Biochemist: The target is Caffeine-induced death protein 2: MPPRPPQLGSQAVHSASASTRTIHVNEETCHNISLFKELMKEYRKLDDSVTMRMNRSLAQFRDRDRMRADSASSNPQEESCAYFWKELVANWEKRSEIIHYCVDVVGESIQEKQNVMDSESPDSETHKSARSASYSDEVKRNQIRNELAIEAIVRQRSLDAFKSRCRFFNPPLNDPDSRKWWSGRPAH

The starting binder is: QLRGARVPFDKDPASGDWAATFDLNYDDPELGRHALRILDILERMHKNDPEQVAEIREIMREIRGE

Co-folded model of the target and the binder:
């Protein structure tokens, strides 16, 4: 990352706002399952950050006002809830997308090994090696898929925390992609 | 003193890979601590890619204000 210019409050933020360094997640990184799980665990903590910021925002309104502000067209509390809802949904969508990406990456690896097994004698060293590697990849894919089960648990917890703090909030009808996450915990 | 940072994932249109990007700001040091933990994990994931490791370490220095 290039050195940042000398810091002058707003000027420094303005000139640094486009810091776009990228660190890739690709085939090699998807195969490191223990680190992938650690990565997802850390990213899940972003939901807690949303909750903490919601708590701070709501405390400000509670301290100043025994009667709720009722400007129906621009309720600051409702606007804050809409902002946090969008952030929470974005967290869930990105985590789901990267998990599915790595499932597909490992799935392609399995398919490549299956192709080798189909083209080689079962007695050959090449066939035996591909068979062993395919079993290892199947285990990896199952471990990555299990991250989706963890996502469902964490998402439900984060949703419950959001609903308890934004009790009158309803997702806008004109954003169906975000509304799909509003449903409650599945029965199973 | 830690700077605030976010580490979102987005699909990189140039490569087609998923990429963590870094958005630095000053408003929440707890986000900076979170970003450092993520970067530590990414550094270990990329241990065989010296260019990525160097980039990661430079970002970590910037978050730390070094």
């Amino acid at each position: 990352m290039p050195p940042r210019p000398p810091q002058l409050g707003s000027q420094a933020v303005h000139s640094a706002s486009a810091s776009t360094r990228t660190i890739h997640v690709n085939e090699e990184t998807c195969h490191n399952i223990s680190l992938f799980k650690e990565l997802m665990k850390e990213y899940r903590k972003l939901d807690d950050s949303v909750t903490m910021r919601m708590n701070r925002s709501l405390a400000q309104f509670r301290d100043r006002d025994r009667m709720r502000a009722d400007s129906a067209s621009s309720n600051p509390q409702e606007e804050s809830c809409a902002y946090f809802w969008k952030e929470l949904v974005a967290n869930w969508e990105k985590r789901s997308e990267i998990i599915h990406y790595c499932v597909d990456v490992v799935g392609e690896s399995i398919q490549e090994k299956q192709n080798v097994m189909d083209s080689e004698s079962p007695d050959s060293e090449t066939h035996k090696s591909a068979r062993s590697a395919s079993y290892s990849d199947e285990v990896k894919r199952n471990q990555i898929r299990n991250e989706l089960a963890i996502e469902a648990i964490v998402r439900q917890r984060s949703l419950d925390a959001f609903k308890s703090r934004c009790r009158f909030f309803n997702p806008p009808l004109n954003d169906p992609d975000s509304r799909k996450w509003w449903s409650g915990r599945p029965a199973h | 003193q830690l700077r605030g940072a976010r580490v979102p994932f987005d699909k990189d249109p140039a490569s087609g890979d998923w990429a963590a990007t870094f958005d630095l700001n000053y408003d929440d040091p707890e986000l900076g601590r979170h970003a450092l933990r993520i970067l530590d994990i990414l550094e270990r994931m990329h241990k065989n890619d010296p260019e990525q490791v160097a980039e990661i370490r430079e970002i970590m220095r910037e978050i730390r204000g070094e």

Structural biologist: The structures and binding outcomes here are all computed predictions, not measurements.

Biochemist: Could the binder swaps F9R+I59W weaken the interaction with the target?

Structural biologist: Unlikely; predicted binding stays similar, so the starting binder remains the parent sequence. On the first strand, F9 lies against target V25, L39, M40 and Y43, whereas R9 finds no lasting partner. On the second helix, W59 keeps target R21 and adds I23. The binder also shifts position, so gains may offset losses.

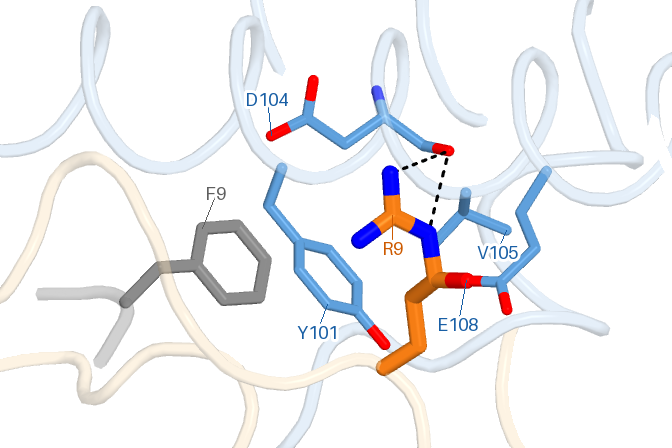
F9R near target Y101, D104, V105 and E108, with the old binder overlaid on the new pose, the old side chain gray, the new one orange and target residues blue. These views use one predicted model apiece and draw its polar contacts as dashes; the text counts only contacts that most of the models share.

Biochemist: What would you expect from L24F+H34F?

Structural biologist: Expect roughly unchanged binding, so neither is kept. Loop residue 24 gains contact with target S19 and R21. On the first helix, F34 keeps target L46 and meets Y43, but gives up histidine's hydrogen bond to the E42 backbone.

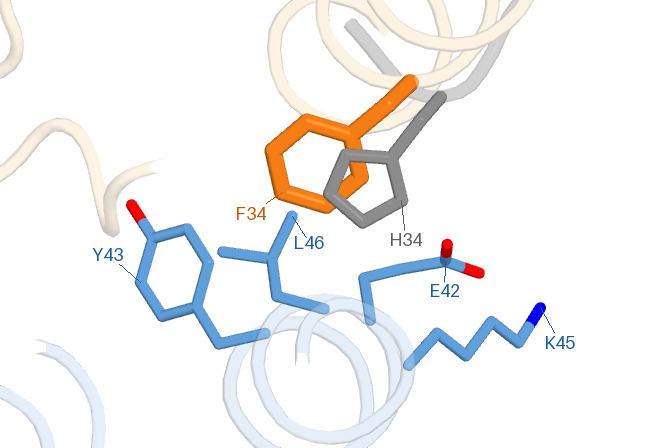
H34F beside target E42, Y43, K45 and L46.

Biochemist: In the model, does R3M+Q52E tighten or loosen the complex?

Structural biologist: Neither; the modelled complex is about as tight, and the parent sequence stands. Loop residue 3 has no stable contact either way. On the second helix, E52 loses glutamine's packing against target I23 and its hydrogen bond to the H24 backbone, apparently at little cost.

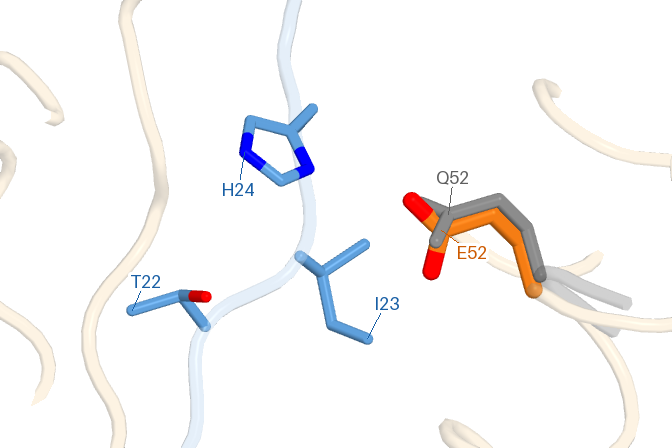
Q52E beside target T22, I23 and H24.

Biochemist: Could I41R+E58G weaken the interaction?

Structural biologist: Yes, predicted binding weakens. On the first helix, I41 nestles among target L35, E38, L39 and E42. Arginine forms salt bridges with both glutamates but loses L35, suggesting that charge pairing cannot replace nonpolar packing here. Residue 58 makes no lasting contact, though glycine could also destabilize its helix.

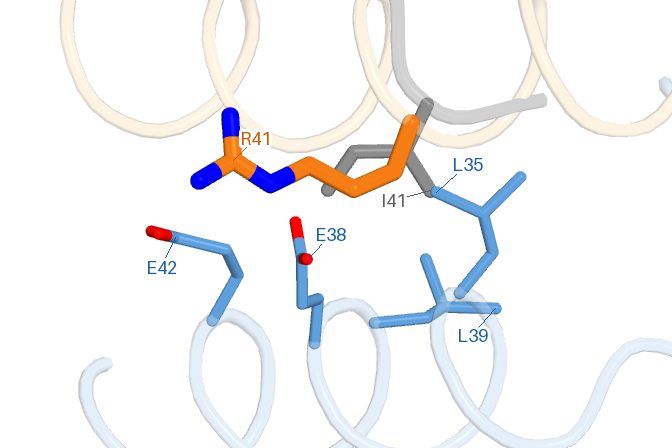
I41R among target L35, E38, L39 and E42.

Biochemist: What should happen with D17G+E58Y?

Structural biologist: Expect stronger binding, probably; this mutant becomes the parent sequence. Unlike glutamate, Y58 rests against target R21 and hydrogen-bonds to it, a pairing that suits an aromatic ring bearing a hydroxyl. On the second strand, G17 gives up contact with target H24 and just grazes Y101. Either swap could be responsible.

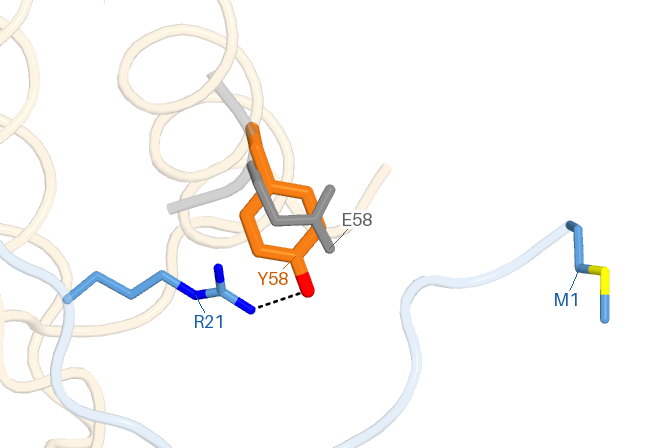
E58Y with target M1 and R21.

Biochemist: Does P8T+H34F tighten or loosen the modelled complex?

Structural biologist: It tightens the modelled complex, and both swaps carry forward. F34 trades the hydrogen bond to target E42 for packing against E42, Y43 and L46, a patch that plausibly suits a nonpolar ring. On the first strand, residue 8 moves from brushing target Y43 to brushing K94. H34F brings no gain alongside L24F, so T8 or the changed background may matter.

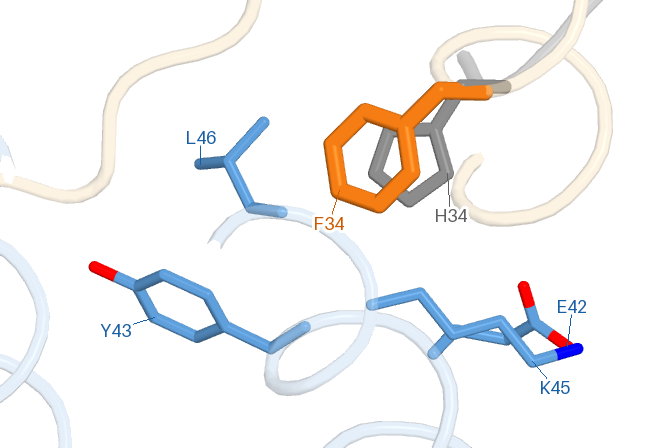
H34F near target E42, Y43, K45 and L46.

Biochemist: Might G16M+F22W weaken binding?

Structural biologist: Yes, the prediction is far weaker. Both sit on the second strand. Residue 22 retains its backbone pairing with target R21 and contact with I23, while residue 16 still only skims target Y101. Contacts fade elsewhere, including binder I41 against target L35, but the swapped residues' own contacts don't explain the drop.

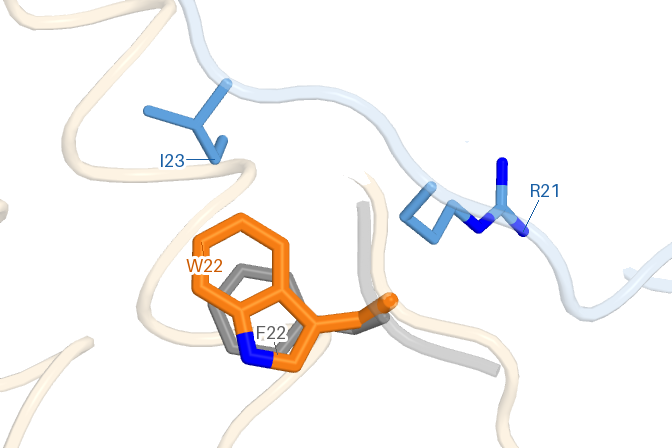
F22W beside target R21 and I23.

Biochemist: What would you expect from L24H+I41F?

Structural biologist: Expect much weaker binding. F41 keeps target L35 and L39 and reaches T29, but leaves E38 and E42. H24 still hydrogen-bonds to target S19, yet the backbone-to-backbone pairing that leucine makes is gone. Fraying there, or the altered fit of the helix, could be the cause.

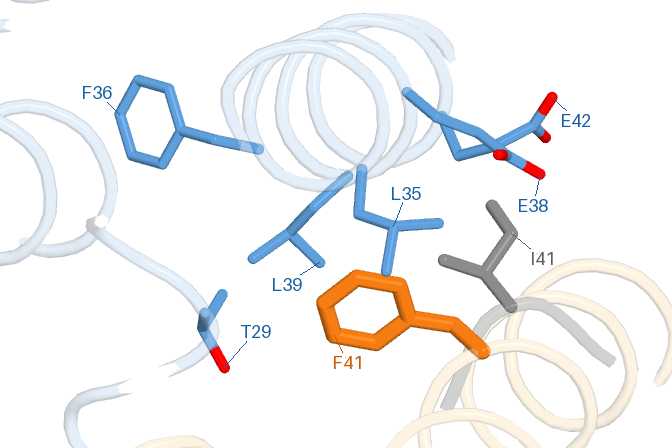
I41F among target T29, L35, F36, E38, L39 and E42.

Biochemist: In the model, does A20L+I41W tighten or loosen things?

Structural biologist: Neither; computed binding is similar, so the parent sequence stays. On the second strand, L20 preserves the backbone pairing with target I23. W41 leaves target E42 but adds V25, T29 and a hydrogen bond to the L35 backbone. Bulk alone therefore seems no obstacle at position 41.

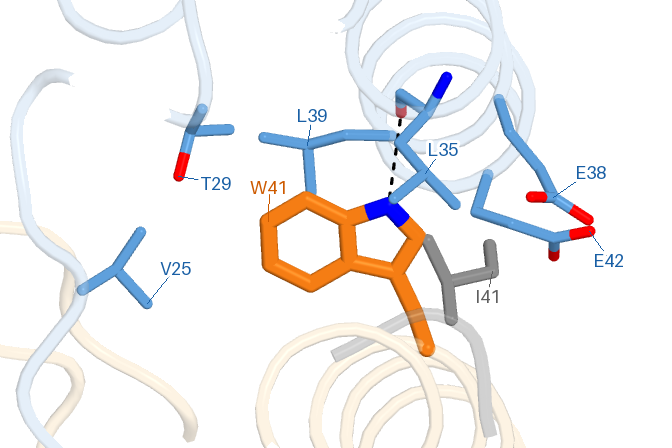
I41W among target V25, T29, L35, E38, L39 and E42.

Biochemist: Could L24M+R44E weaken the interaction?

Structural biologist: Yes, it is predicted to. M24 maintains the pairing with target S19 and adds contact with R21. On the first helix, E44 still touches target L35 but loses arginine's salt bridge to E38. Putting one acid near another seems the likelier culprit, though the swaps aren't separated.

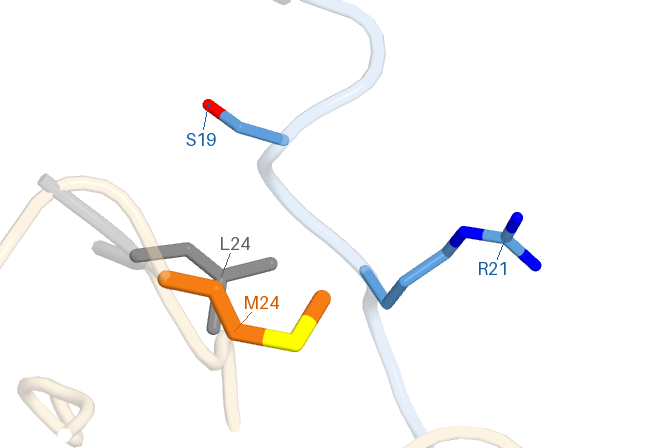
L24M beside target S19 and R21.

Biochemist: How would you expect F9Y+G16S to fare?

Structural biologist: Expect far weaker binding. Y9 holds target L39, Y43 and I98 but loses V25 and a backbone hydrogen bond to K94. S16, like glycine, hardly reaches target Y101. The added hydroxyl on residue 9 may suit its nonpolar surroundings poorly, or position 16 may need glycine's flexibility.

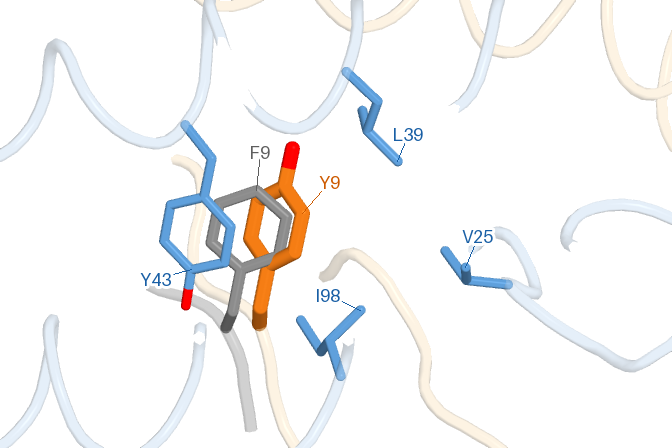
F9Y among target V25, L39, Y43 and I98.

Biochemist: Does S15T+H46L tighten or loosen the complex?

Structural biologist: It tightens it in the model, giving the next parent sequence. On the first helix, L46 loses histidine's hydrogen bond to the target H24 backbone and only brushes that region. Loop residue 15 gains a faint touch on target V25. These contacts don't explain the gain, although binder W18 now reaches target L39.

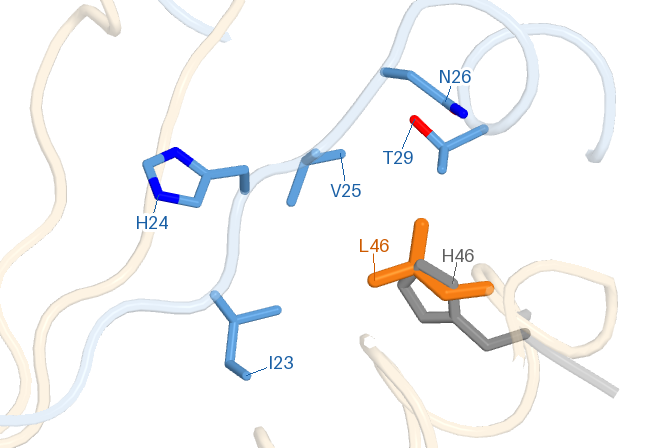
H46L near target I23, H24, V25, N26 and T29.

Biochemist: Could G17Y+R37S weaken binding?

Structural biologist: Yes, modelled binding weakens, even though Y17 settles against target V25 and N26. On the first helix, S37 replaces arginine's salt bridge and packing with target E42 by a hydrogen bond. Losing the long side chain at 37, or the flexibility at 17, may outweigh the new contacts.

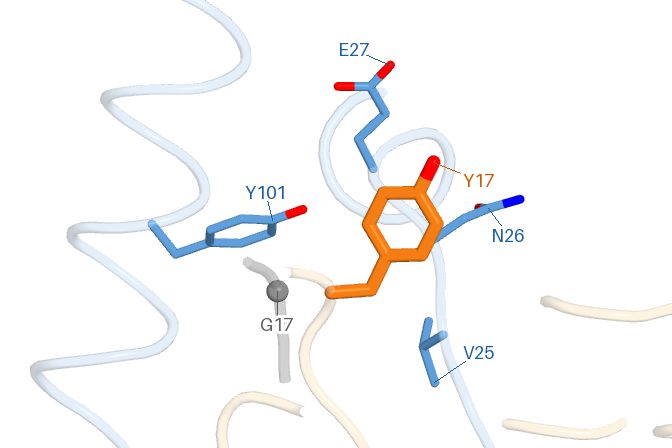
G17Y near target V25, N26, E27 and Y101.

Biochemist: What would you expect with L24Q+R37Y?

Structural biologist: Expect little change in binding, and neither swap is kept. Q24 retains the backbone pairing with target S19, though not the packing. Y37 loses the salt bridge to target E42 but still leans on it, and removes a positive charge near target K45. That salt bridge thus appears dispensable.

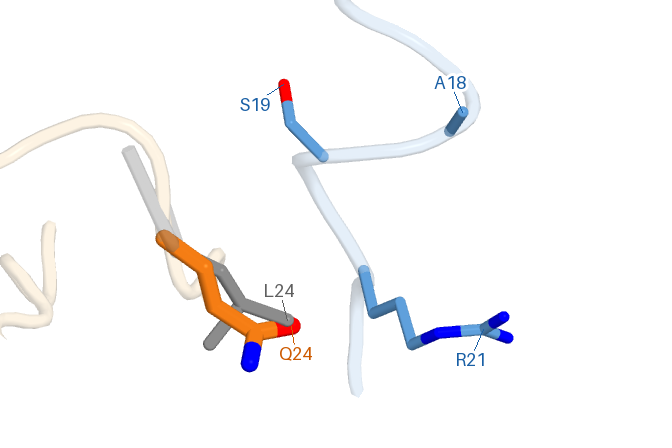
L24Q beside target A18, S19 and R21.

Biochemist: In the model, does L42F+Q52E tighten or loosen the complex?

Structural biologist: It loosens the modelled complex. On the first helix, F42 extends beyond target I23 to V25 and L39, while E52 again drops the hydrogen bond to target H24. Since Q52E is tolerated alongside R3M, crowding by the ring is plausible, though the background differs.

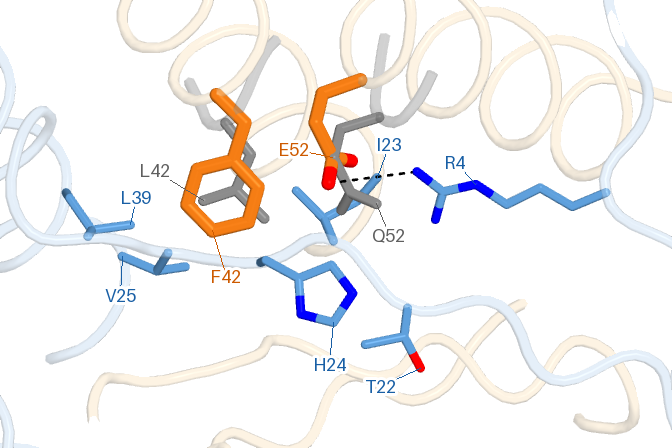
L42F+Q52E with target R4, T22, I23, H24, V25 and L39.

Biochemist: Could F9W+R44H weaken the interaction?

Structural biologist: Yes, predicted binding falls sharply. W9 adds target L39 and K94 to Y43 and I98, but binder W18 loses its hold on target L39, perhaps through competition for space. H44 keeps target L35 without the salt bridge to E38. Either change could be costly.

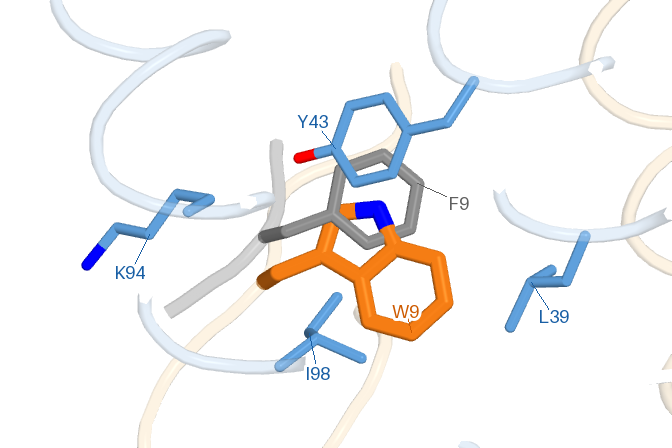
F9W among target L39, Y43, K94 and I98.

Biochemist: What should happen with R3V+Y58E?

Structural biologist: Expect about the same binding, leaving the parent sequence in place. Residue 3 still has no steady partner. E58 exchanges packing against target R21 for a salt bridge, and binder E62 forms another, so charge pairing may substitute for the ring.

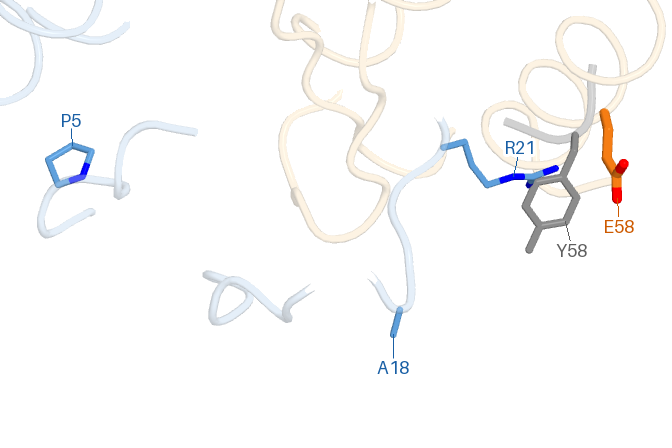
Y58E with target P5, A18 and R21.

Biochemist: Which sequence ranks highest overall?

Structural biologist: The one carrying P8T+S15T+D17G+H34F+H46L+E58Y, predicted to bind far better than the start, with a confidently modelled interface: QLRGARVTFDKDPATGGWAATFDLNYDDPELGRFALRILDILERMLKNDPEQVAEIRYIMREIRGE

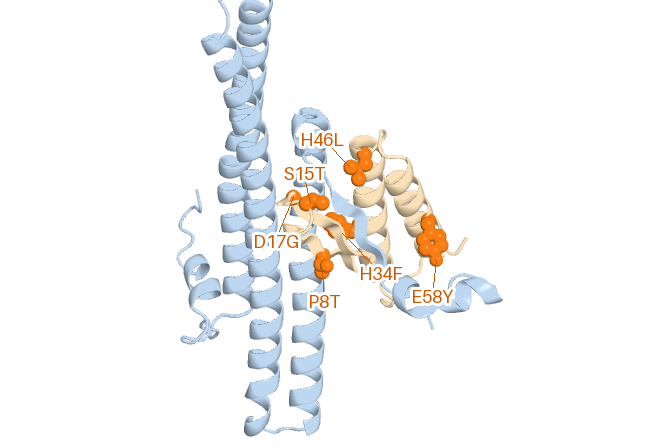
The final complex, with the target pale blue, the binder pale orange and side chains that differ from the start as orange spheres.

Biochemist: So what does this target want from a binder?

Structural biologist: The predictions favor backbone pairing from binder W18, A20, F22 and L24 to target V25, I23, R21 and S19. Around that, they favor hydrophobic side chains: F9 against target Y43 and I98, W18 against L39, I98 and Y101, F34 against Y43 and L46, I41 against L39, and L42 against I23. Charged binder residues complete the fit, with R44 pairing with target E38, R6 with E87, D10 with K94 and E55 with R21. Binder position 37 appears to accept arginine or tyrosine, and 58 tyrosine or glutamate.

They disfavor mutants that replace binder G16 or R44, put tyrosine or tryptophan at 9, arginine or phenylalanine at 41, or phenylalanine at 42, or combine Y17 with S37. Because the swaps come in pairs, each warning about a single position remains an inference.